A nanobody against Vanessa tameamea acylphosphatase

The starting design was a 122-residue nanobody that laid its CDR3 loop along a strand of acylphosphatase from Vanessa tameamea, beside a neighbouring helix. All structures and binding changes here were computed predictions, not measurements.

Target sequence: MLLLLTTINGSFKTYCSTATATMALRNIDFEAYGRVQGVFFRKYIKQQADMLQLKGWCRNTSRGTVEGQMQGPSYNLEKMSNCLVNPANPRVLIEKVEFKNDKHITEYTFSNFDIRRDD

Starting binder sequence: QVQLVESGGGLVQAGGSLRLSCAASGLNGDLLMMGWFRQAPGKEREFVAAISRSGVTQYADSVKGRFTISRDNSKNTQYLQMNSLKPEDTAVYYCAALLKERRPGITLRYYWGQGTQVTVSS

Folding the sequences together gives this model.
């Protein structure tokens, strides 16, 4: 899967001062469409989120999608967004990923990143 | 309608070369990347090569040094030059494009061509 998107090395340039970066937490909700259930995609998401020190959750939906919520510094959220559209697992086939409720937050509302029970 | 049209596939002897083309039309968002994936019978689709809007390239290890991806920005067209072809390169090659679509919110969406057959005989 491609790793060029939403990275500093790819199509997007990201500017962030050190002081701003350390205080700027954001929340992004996501929903991934495609062949995303029964292919270990949620396990992949948790592993990447833990490596990026993101908090939140993901789960399977009755729509056949994987949805979730992720919180952290903007830089790490951009890296995670790339992981969502370019998963390393070849059994995962991403059609699209929708991102909603992208907003600044002042504190985390989750302590971990967890795989939740299906909706 | 977003459409991706591949051309240039065919049959070639091992050691030979082919050049694939893919033209994108009907774009409804920002074209972030174009590239190639391939799928051999009974195998999972695998990444081959990609080129970003800014010209940054990436290749699968199995094709580095043999394949070169390029693009013509004026035509939203990308090319894959395949040299030193091997029988294990035999597959259907799919053009892929990743678009950033707005409203509501942001969506990152892949579009795919119908594929072009590449067959490398020994």
């Amino acid at each position: 899967m491609l790793l060029l998107l939403t990275t500093i090395n790819g199509s997007f340039k990201t500017y962030c001062s050190t002081a701003t970066a350390t205080m700027a937490l954001r929340n992004i909700d996501f929903e991934a469409y495609g062949r995303v259930q029964g292919v270990f995609f949620r396990k992949y998401i948790k592993q990447q989120a833990d490596m990026l020190q993101l908090k939140g959750w993901c789960r399977n939906t009755s729509r056949g999608t994987v949805e979730g919520q992720m919180q952290g510094p903007s830089y790490n959220l951009e890296k995670m967004s790339n992981c969502l559209v370019n998963p390393a697992n070849p059994r995962v086939l991403i059609e699209k990923v929708e991102f909603k409720n992208d907003k600044h937050i002042t504190e985390y509302t989750f302590s971990n990143f967890d795989i939740r029970r299906d909706d | 309608q977003v459409q991706l049209v591949e051309s240039g596939g065919g049959l070639v002897q091992a050691g030979g070369s082919l050049r694939l083309s893919c033209a994108a039309s009907g774009l409804n968002g920002d074209l972030l990347m174009m590239g190639w994936f391939r799928q051999a019978p009974g195998k999972e689709r695998e990444f081959v090569a990609a080129i970003s809007r800014s010209g940054v390239t990436q290749y699968a290890d199995s094709v580095k040094g043999r394949f070169t991806i390029s693009r013509d920005n004026s035509k939203n067209t990308q090319y894959l030059q395949m040299n030193s072809l091997k029988p294990e390169d035999t597959a259907v090659y799919y053009c892929a494009a990743l678009l950033k679509e707005r409203r509501p919110g942001i969506t990152l969406r892949y579009y795919w061509g119908q594929g072009t057959q590449v067959t490398v005989s020994s």

Numbering ran sequentially along each chain, not by an antibody scheme. Binder Ile106, Leu108 and Tyr110 made backbone hydrogen bonds with target Phe99, Val97 and Glu95, respectively. Outside CDR3, binder Glu44 formed a salt bridge with target Arg35, while binder Met33 and Phe47 rested on target Leu2 and Met1. Each trial began from the best design so far, called the baseline.

Trial 1 made p.Arg109Thr in CDR3, where the arginine formed a salt bridge with target Glu95 and lay against the like-charged Lys96. Think of this replacement as a predicted downgrade to binding. Threonine still touched Lys96, but the pose moved, and losing the salt bridge probably outweighed any relief from repulsion.

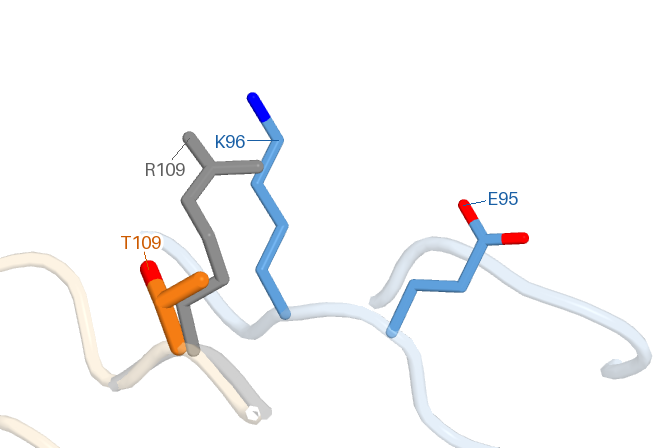
The p.Arg109Thr replacement, with the old side chain gray, the new one orange, and target Glu95 and Lys96 blue. Dashes in these pictures mark polar contacts in a single prediction; some don't hold up in repeat predictions, and the text doesn't count them.

Trial 2 made p.Arg53Leu at a CDR2 position with no lasting target contact. In silico, affinity was on par with the baseline, which was retained. Leucine found no partner either, which likely explained the indifference.

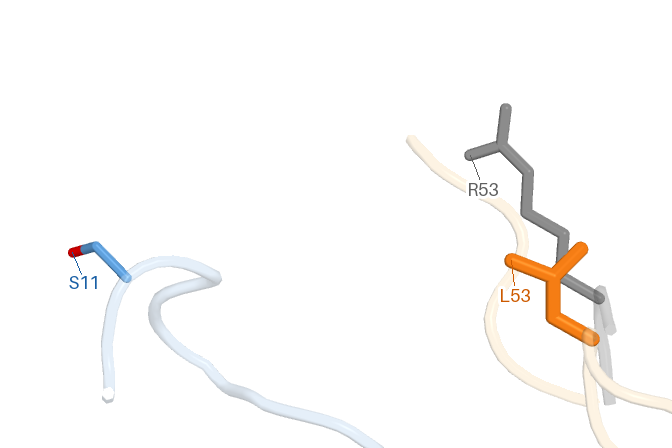
The p.Arg53Leu replacement with target Ser11.

Trial 3 made p.Tyr110Asp in CDR3. Besides pairing with target Glu95, the tyrosine packed against Val85 and Ile94 and hydrogen-bonded to Asn86 and the Val85 backbone. The variant was predicted to bind far worse. It could not be placed reliably, and a short, charged side chain presumably suited that hydrophobic patch poorly.

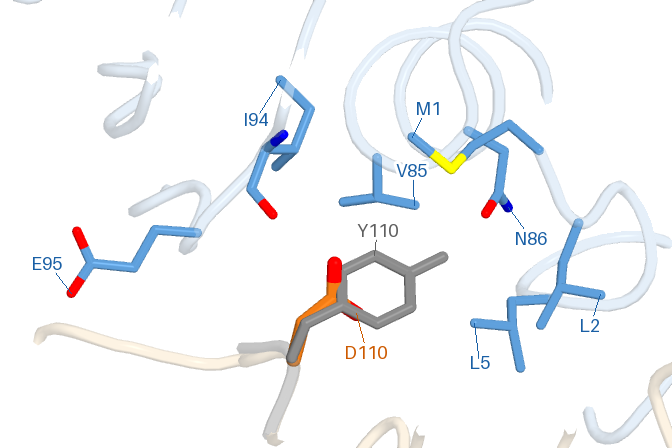
The p.Tyr110Asp variant laid onto the earlier pose, near target Val85, Asn86, Ile94 and Glu95.

Trial 4 made p.Ala50Trp in CDR2, where alanine grazed target Leu2. The modelled binder fell far short of the baseline. Tryptophan only brushed target Asn86, the pose shifted, and binder Tyr110 lost its hydrogen bond to Asn86, suggesting that the added bulk disturbed the fit.

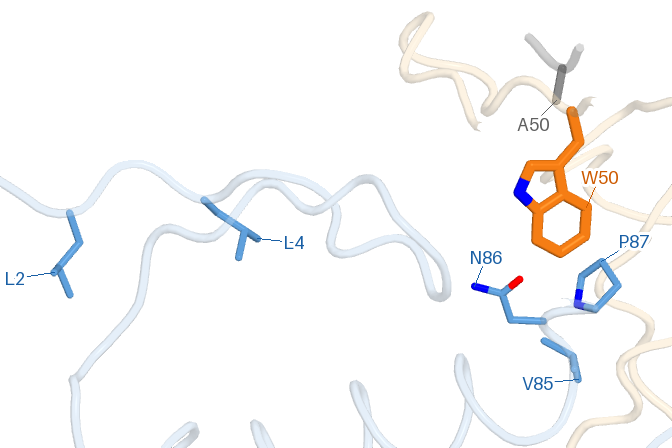
The p.Ala50Trp replacement with target Leu2, Val85 and Asn86.

Trial 5 combined p.Leu32Glu in CDR1 with p.Tyr110Phe. The leucine lightly touched target Leu5, while the tyrosine engaged Val85, Asn86, Ile94 and Glu95. The pair amounted to a large downgrade in predicted binding. No dependable pose emerged, and either the new charge or the missing hydroxyl could have been responsible.

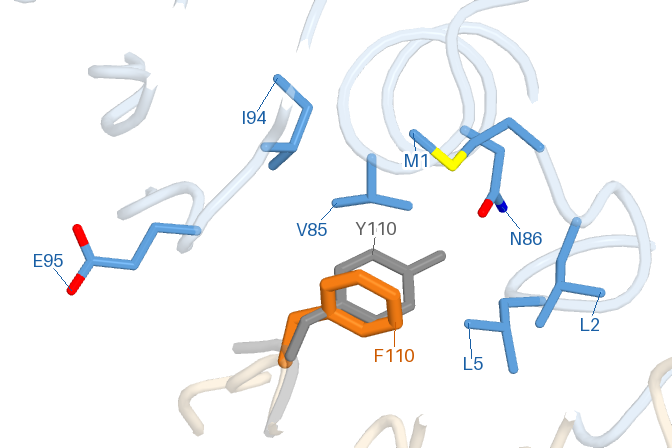
The p.Tyr110Phe replacement laid onto the earlier pose, near target Val85, Asn86 and Ile94.

Trial 6 combined p.Ile51Val in CDR2 with p.Leu108Asn in CDR3. The isoleucine had no regular partner, whereas the leucine packed against target Val85 and Phe99. Computed affinity declined steeply from the baseline. The pose was uncertain; putting a polar amide against hydrophobic residues was a plausible cause, though neither replacement was tested alone.

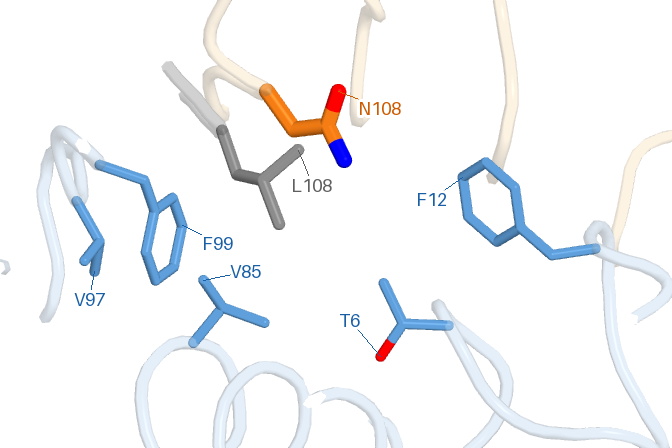
The p.Leu108Asn replacement laid onto the earlier pose, near target Val85, Val97 and Phe99.

Trial 7 combined p.Asp30Glu in CDR1 with p.Gln58Arg in CDR2. The aspartate had no stable contact, and the glutamine skimmed target Leu2 and Leu3. The variant was predicted to bind better and became the baseline. The pose shifted, but neither new residue held a steady contact, so their contacts did not explain the gain.

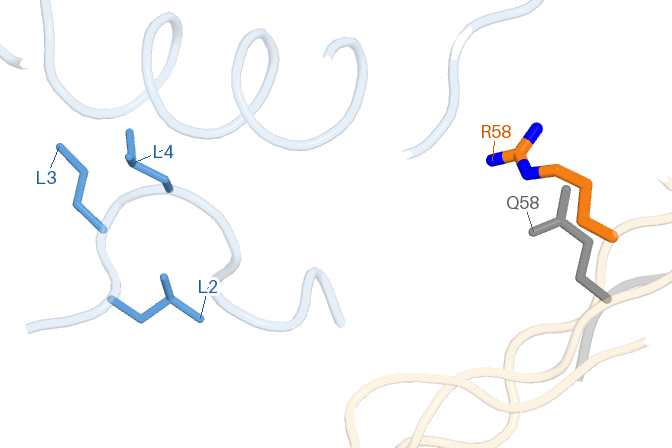
The p.Gln58Arg replacement with target Leu2, Leu3 and Leu4.

Trial 8 made p.Leu98Val and p.Ile106Arg in CDR3. The leucine just reached target Val85, and the isoleucine paired with the Phe99 backbone. This binder greatly underperformed the baseline in the prediction. Without a trustworthy pose, the loss could not be traced to either replacement.

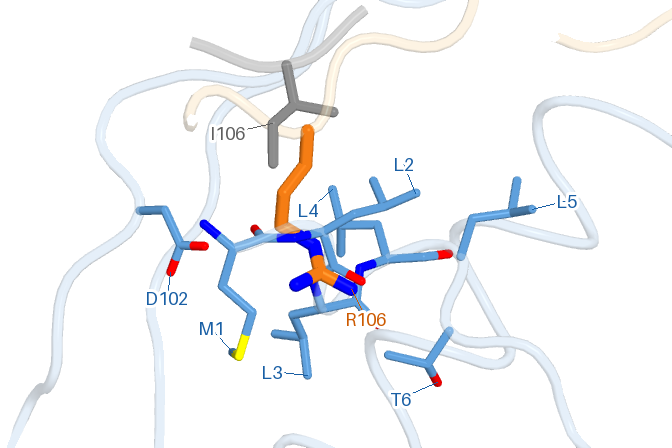
The p.Ile106Arg replacement laid onto the earlier pose, with target Met1 through Thr6 and Asp102.

Trial 9 combined p.Leu32Pro with p.Tyr110Leu. Binder Leu32 now had no consistent contact, while Tyr110 still engaged target Val85, Asn86, Ile94 and Glu95. Think of the pair as a severe predicted downgrade. No reliable pose was found. Leucine lacked tyrosine's ring and hydroxyl, although proline might also have distorted CDR1.

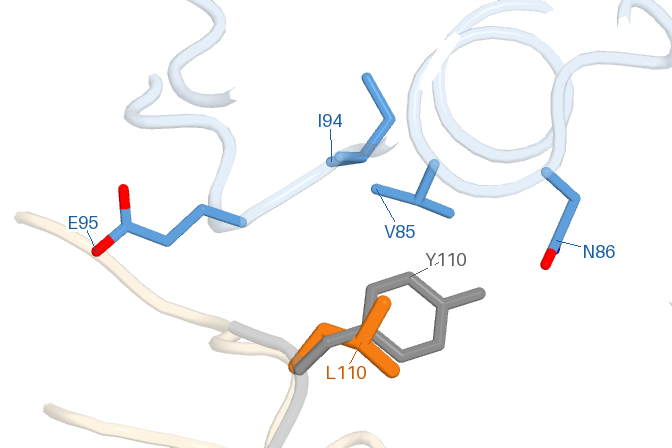
The p.Tyr110Leu replacement laid onto the earlier pose, near target Val85, Asn86, Ile94 and Glu95.

Trial 10 made p.Leu108Phe and p.Arg109Pro. The leucine touched target Val85, Val97 and Phe99, and the arginine lay against Lys96. In silico, affinity dropped far below the baseline. The placement was unreliable; the larger ring might have crowded the site, or proline might have bent the paired backbone.

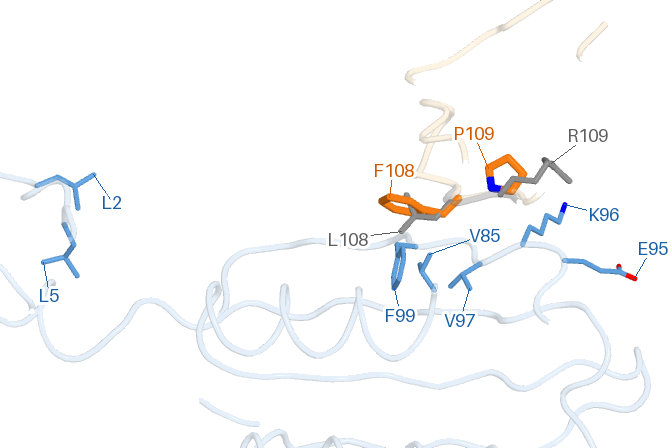
The p.Leu108Phe and p.Arg109Pro replacements with target Val85, Lys96, Val97 and Phe99.

Trial 11 repeated p.Arg109Thr on the current baseline, where the arginine touched target Lys96 but no longer bridged to Glu95. The variant was predicted to bind about as well and was not kept. Threonine preserved the Lys96 packing, and binder Leu98 settled against target Val85. Unlike in trial 1, there was no salt bridge to lose, which probably made the difference.

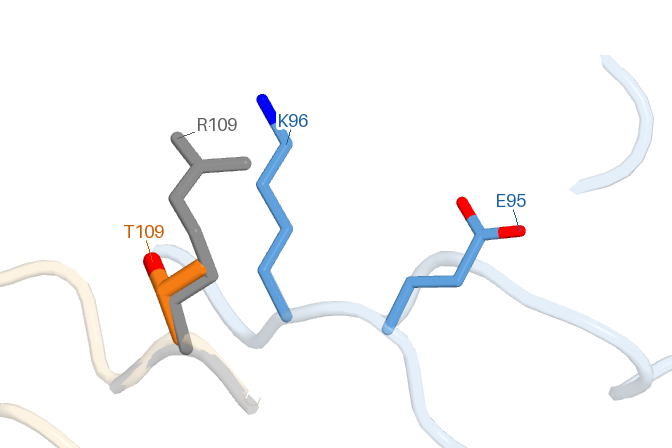
The p.Arg109Thr replacement with target Glu95 and Lys96.

Trial 12 made p.Pro104Gly at a CDR3 position without a persistent target contact. The modelled binder outbound the baseline and replaced it. Glycine found no partner itself, but binder Leu98 now packed against target Val85, so a more flexible loop may have seated better.

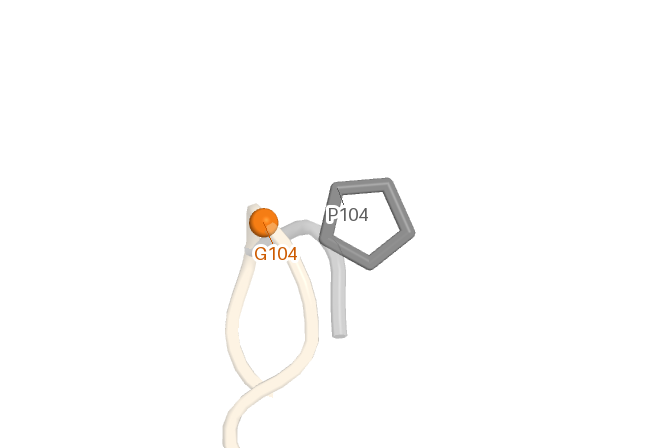
The p.Pro104Gly replacement, with no target residue near enough to draw.

Trial 13 made p.Leu98Arg and p.Thr107Asn in CDR3. The leucine rested on target Val85, and the threonine on Lys96 and Glu98. Together they were a large downgrade to predicted binding. No clear pose resulted; a charge beside Val85 was a reasonable suspect, but its effect was not isolated.

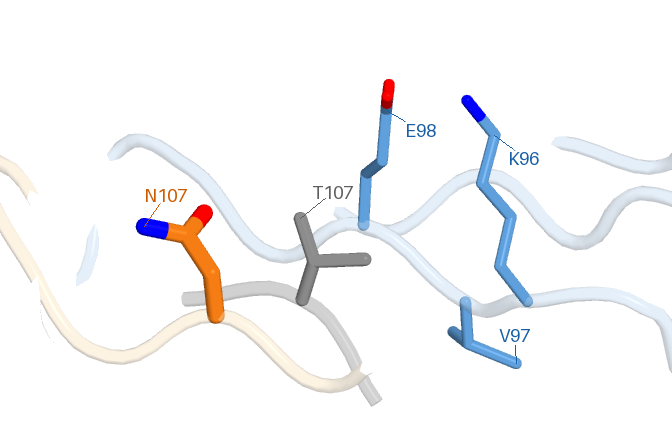
The p.Thr107Asn replacement laid onto the earlier pose, near target Lys96, Val97 and Glu98.

Trial 14 made p.Arg109Gly, removing the side chain that leaned on target Lys96. Computed affinity declined sharply relative to the baseline. Glycine hardly reached target Glu95 and Lys96, and binder framework residue Trp112 lost its packing on target Leu93. Since threonine had been tolerated in trial 11, this position seemed to need some side-chain packing or backbone stiffness.

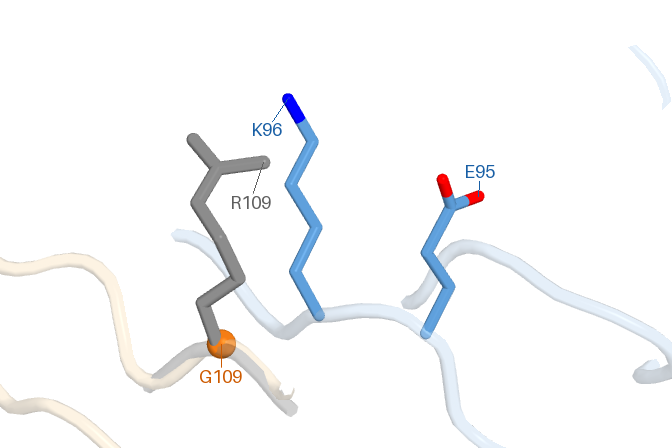
The p.Arg109Gly replacement with target Glu95 and Lys96.

Trial 15 made p.Tyr110Phe alone, at the tyrosine that packed against target Val85 and Ile94 and hydrogen-bonded to Val85, Asn86 and Glu95. The variant was predicted to bind far worse. The pose moved, and phenylalanine kept only the backbone bond to Glu95. As only the hydroxyl had been removed, its hydrogen bonds apparently held the ring in place.

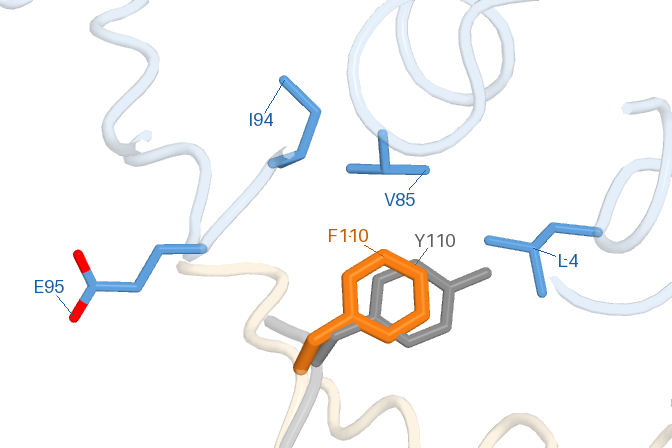
The p.Tyr110Phe replacement, with the old binder laid onto the new pose, near target Val85, Ile94 and Glu95.

Trial 16 made p.Met33Gln in CDR1, where methionine by now only brushed target Asn86. This binder was predicted to outbind the baseline and was carried forward. Glutamine hydrogen-bonded to Asn86, its amide likely a better match for that polar neighbour than methionine's thioether.

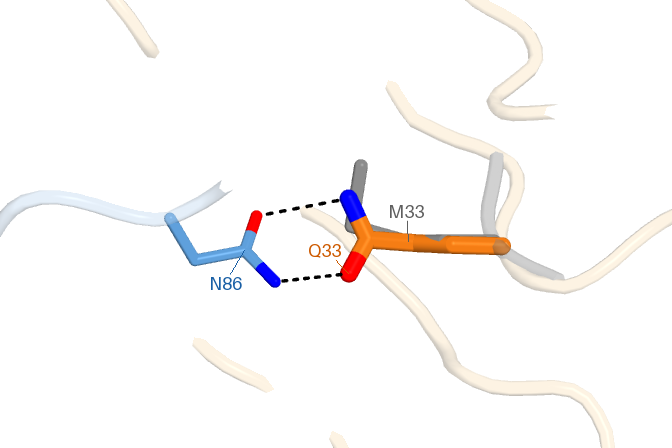
The p.Met33Gln replacement with target Asn86.

Trial 17 combined p.Ile106Val with p.Tyr110Pro. The isoleucine paired with target Phe99, and the tyrosine engaged Val85, Asn86, Ile94 and Glu95. Think of these as a major predicted downgrade. Valine kept the backbone bond and added packing on Phe99, but proline retained only the Ile94 contact. In the shifted pose, binder Glu44 traded its Arg35 salt bridge for contact with target Pro90, binder Phe37 left target Leu93, and binder Arg58 lost a hydrogen bond it had acquired to target Asn86. Proline, with neither hydroxyl nor backbone NH, seemed the likelier cause, though it was not tested alone.

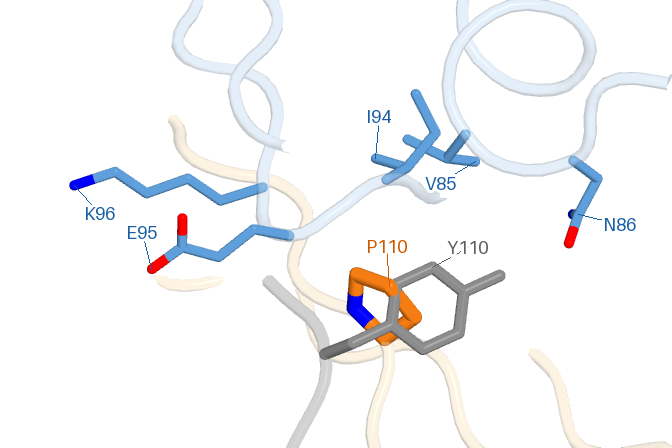
The p.Tyr110Pro replacement with target Val85, Asn86, Ile94 and Glu95.

Trial 18 made p.Gly105Asn in CDR3, where glycine grazed target Phe99. In silico, affinity matched the baseline, which stayed unchanged. Asparagine lay against target Lys100, a peripheral contact that apparently added little.

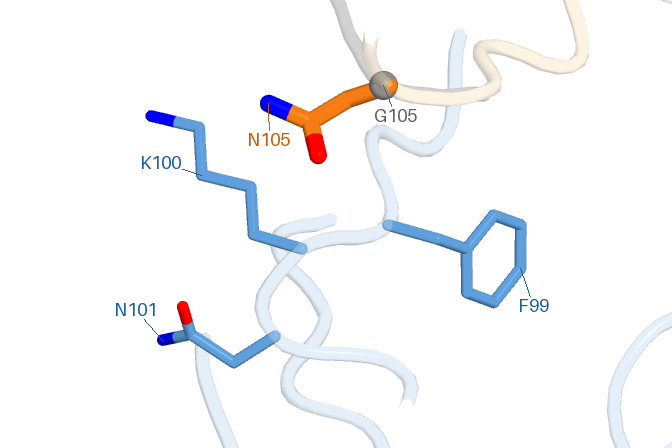
The p.Gly105Asn replacement with target Phe99, Lys100 and Asn101.

The best design was that of trial 16, carrying p.Asp30Glu, p.Met33Gln, p.Gln58Arg and p.Pro104Gly. It was predicted to bind far better than the start, with a confidently modelled interface.

Final binder sequence: QVQLVESGGGLVQAGGSLRLSCAASGLNGELLQMGWFRQAPGKEREFVAAISRSGVTRYADSVKGRFTISRDNSKNTQYLQMNSLKPEDTAVYYCAALLKERRGGITLRYYWGQGTQVTVSS

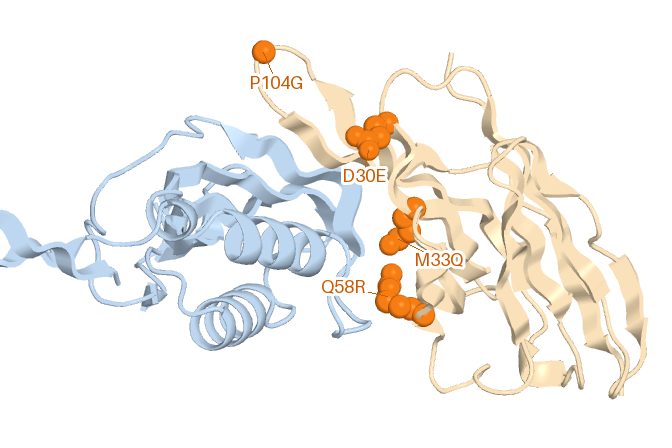
The final complex, with the target pale blue, the binder pale orange and the replaced side chains as orange spheres.

Overall, the predictions favored a binder whose residues 106, 108 and 110 paired backbone to backbone with the target strand from Glu95 to Phe99. The clearest preference was tyrosine at 110, its ring on target Val85 and Ile94 and its hydroxyl available for hydrogen bonding. Binder Leu98 and Leu108 gave hydrophobic cover to target Val85, and binder Phe37 and Trp112 to target Leu93. Polar partners completed the site: binder Gln33 and Arg58 for target Asn86, and binder Glu44 for target Arg35.

The predictions also favored glycine over proline at binder position 104, and a side chain at 109 able to pack against target Lys96. They disfavored every tested replacement of Tyr110, glycine at 109 and tryptophan at 50. Replacing the leucines at 98 or 108 also looked risky, although that evidence came only from paired replacements.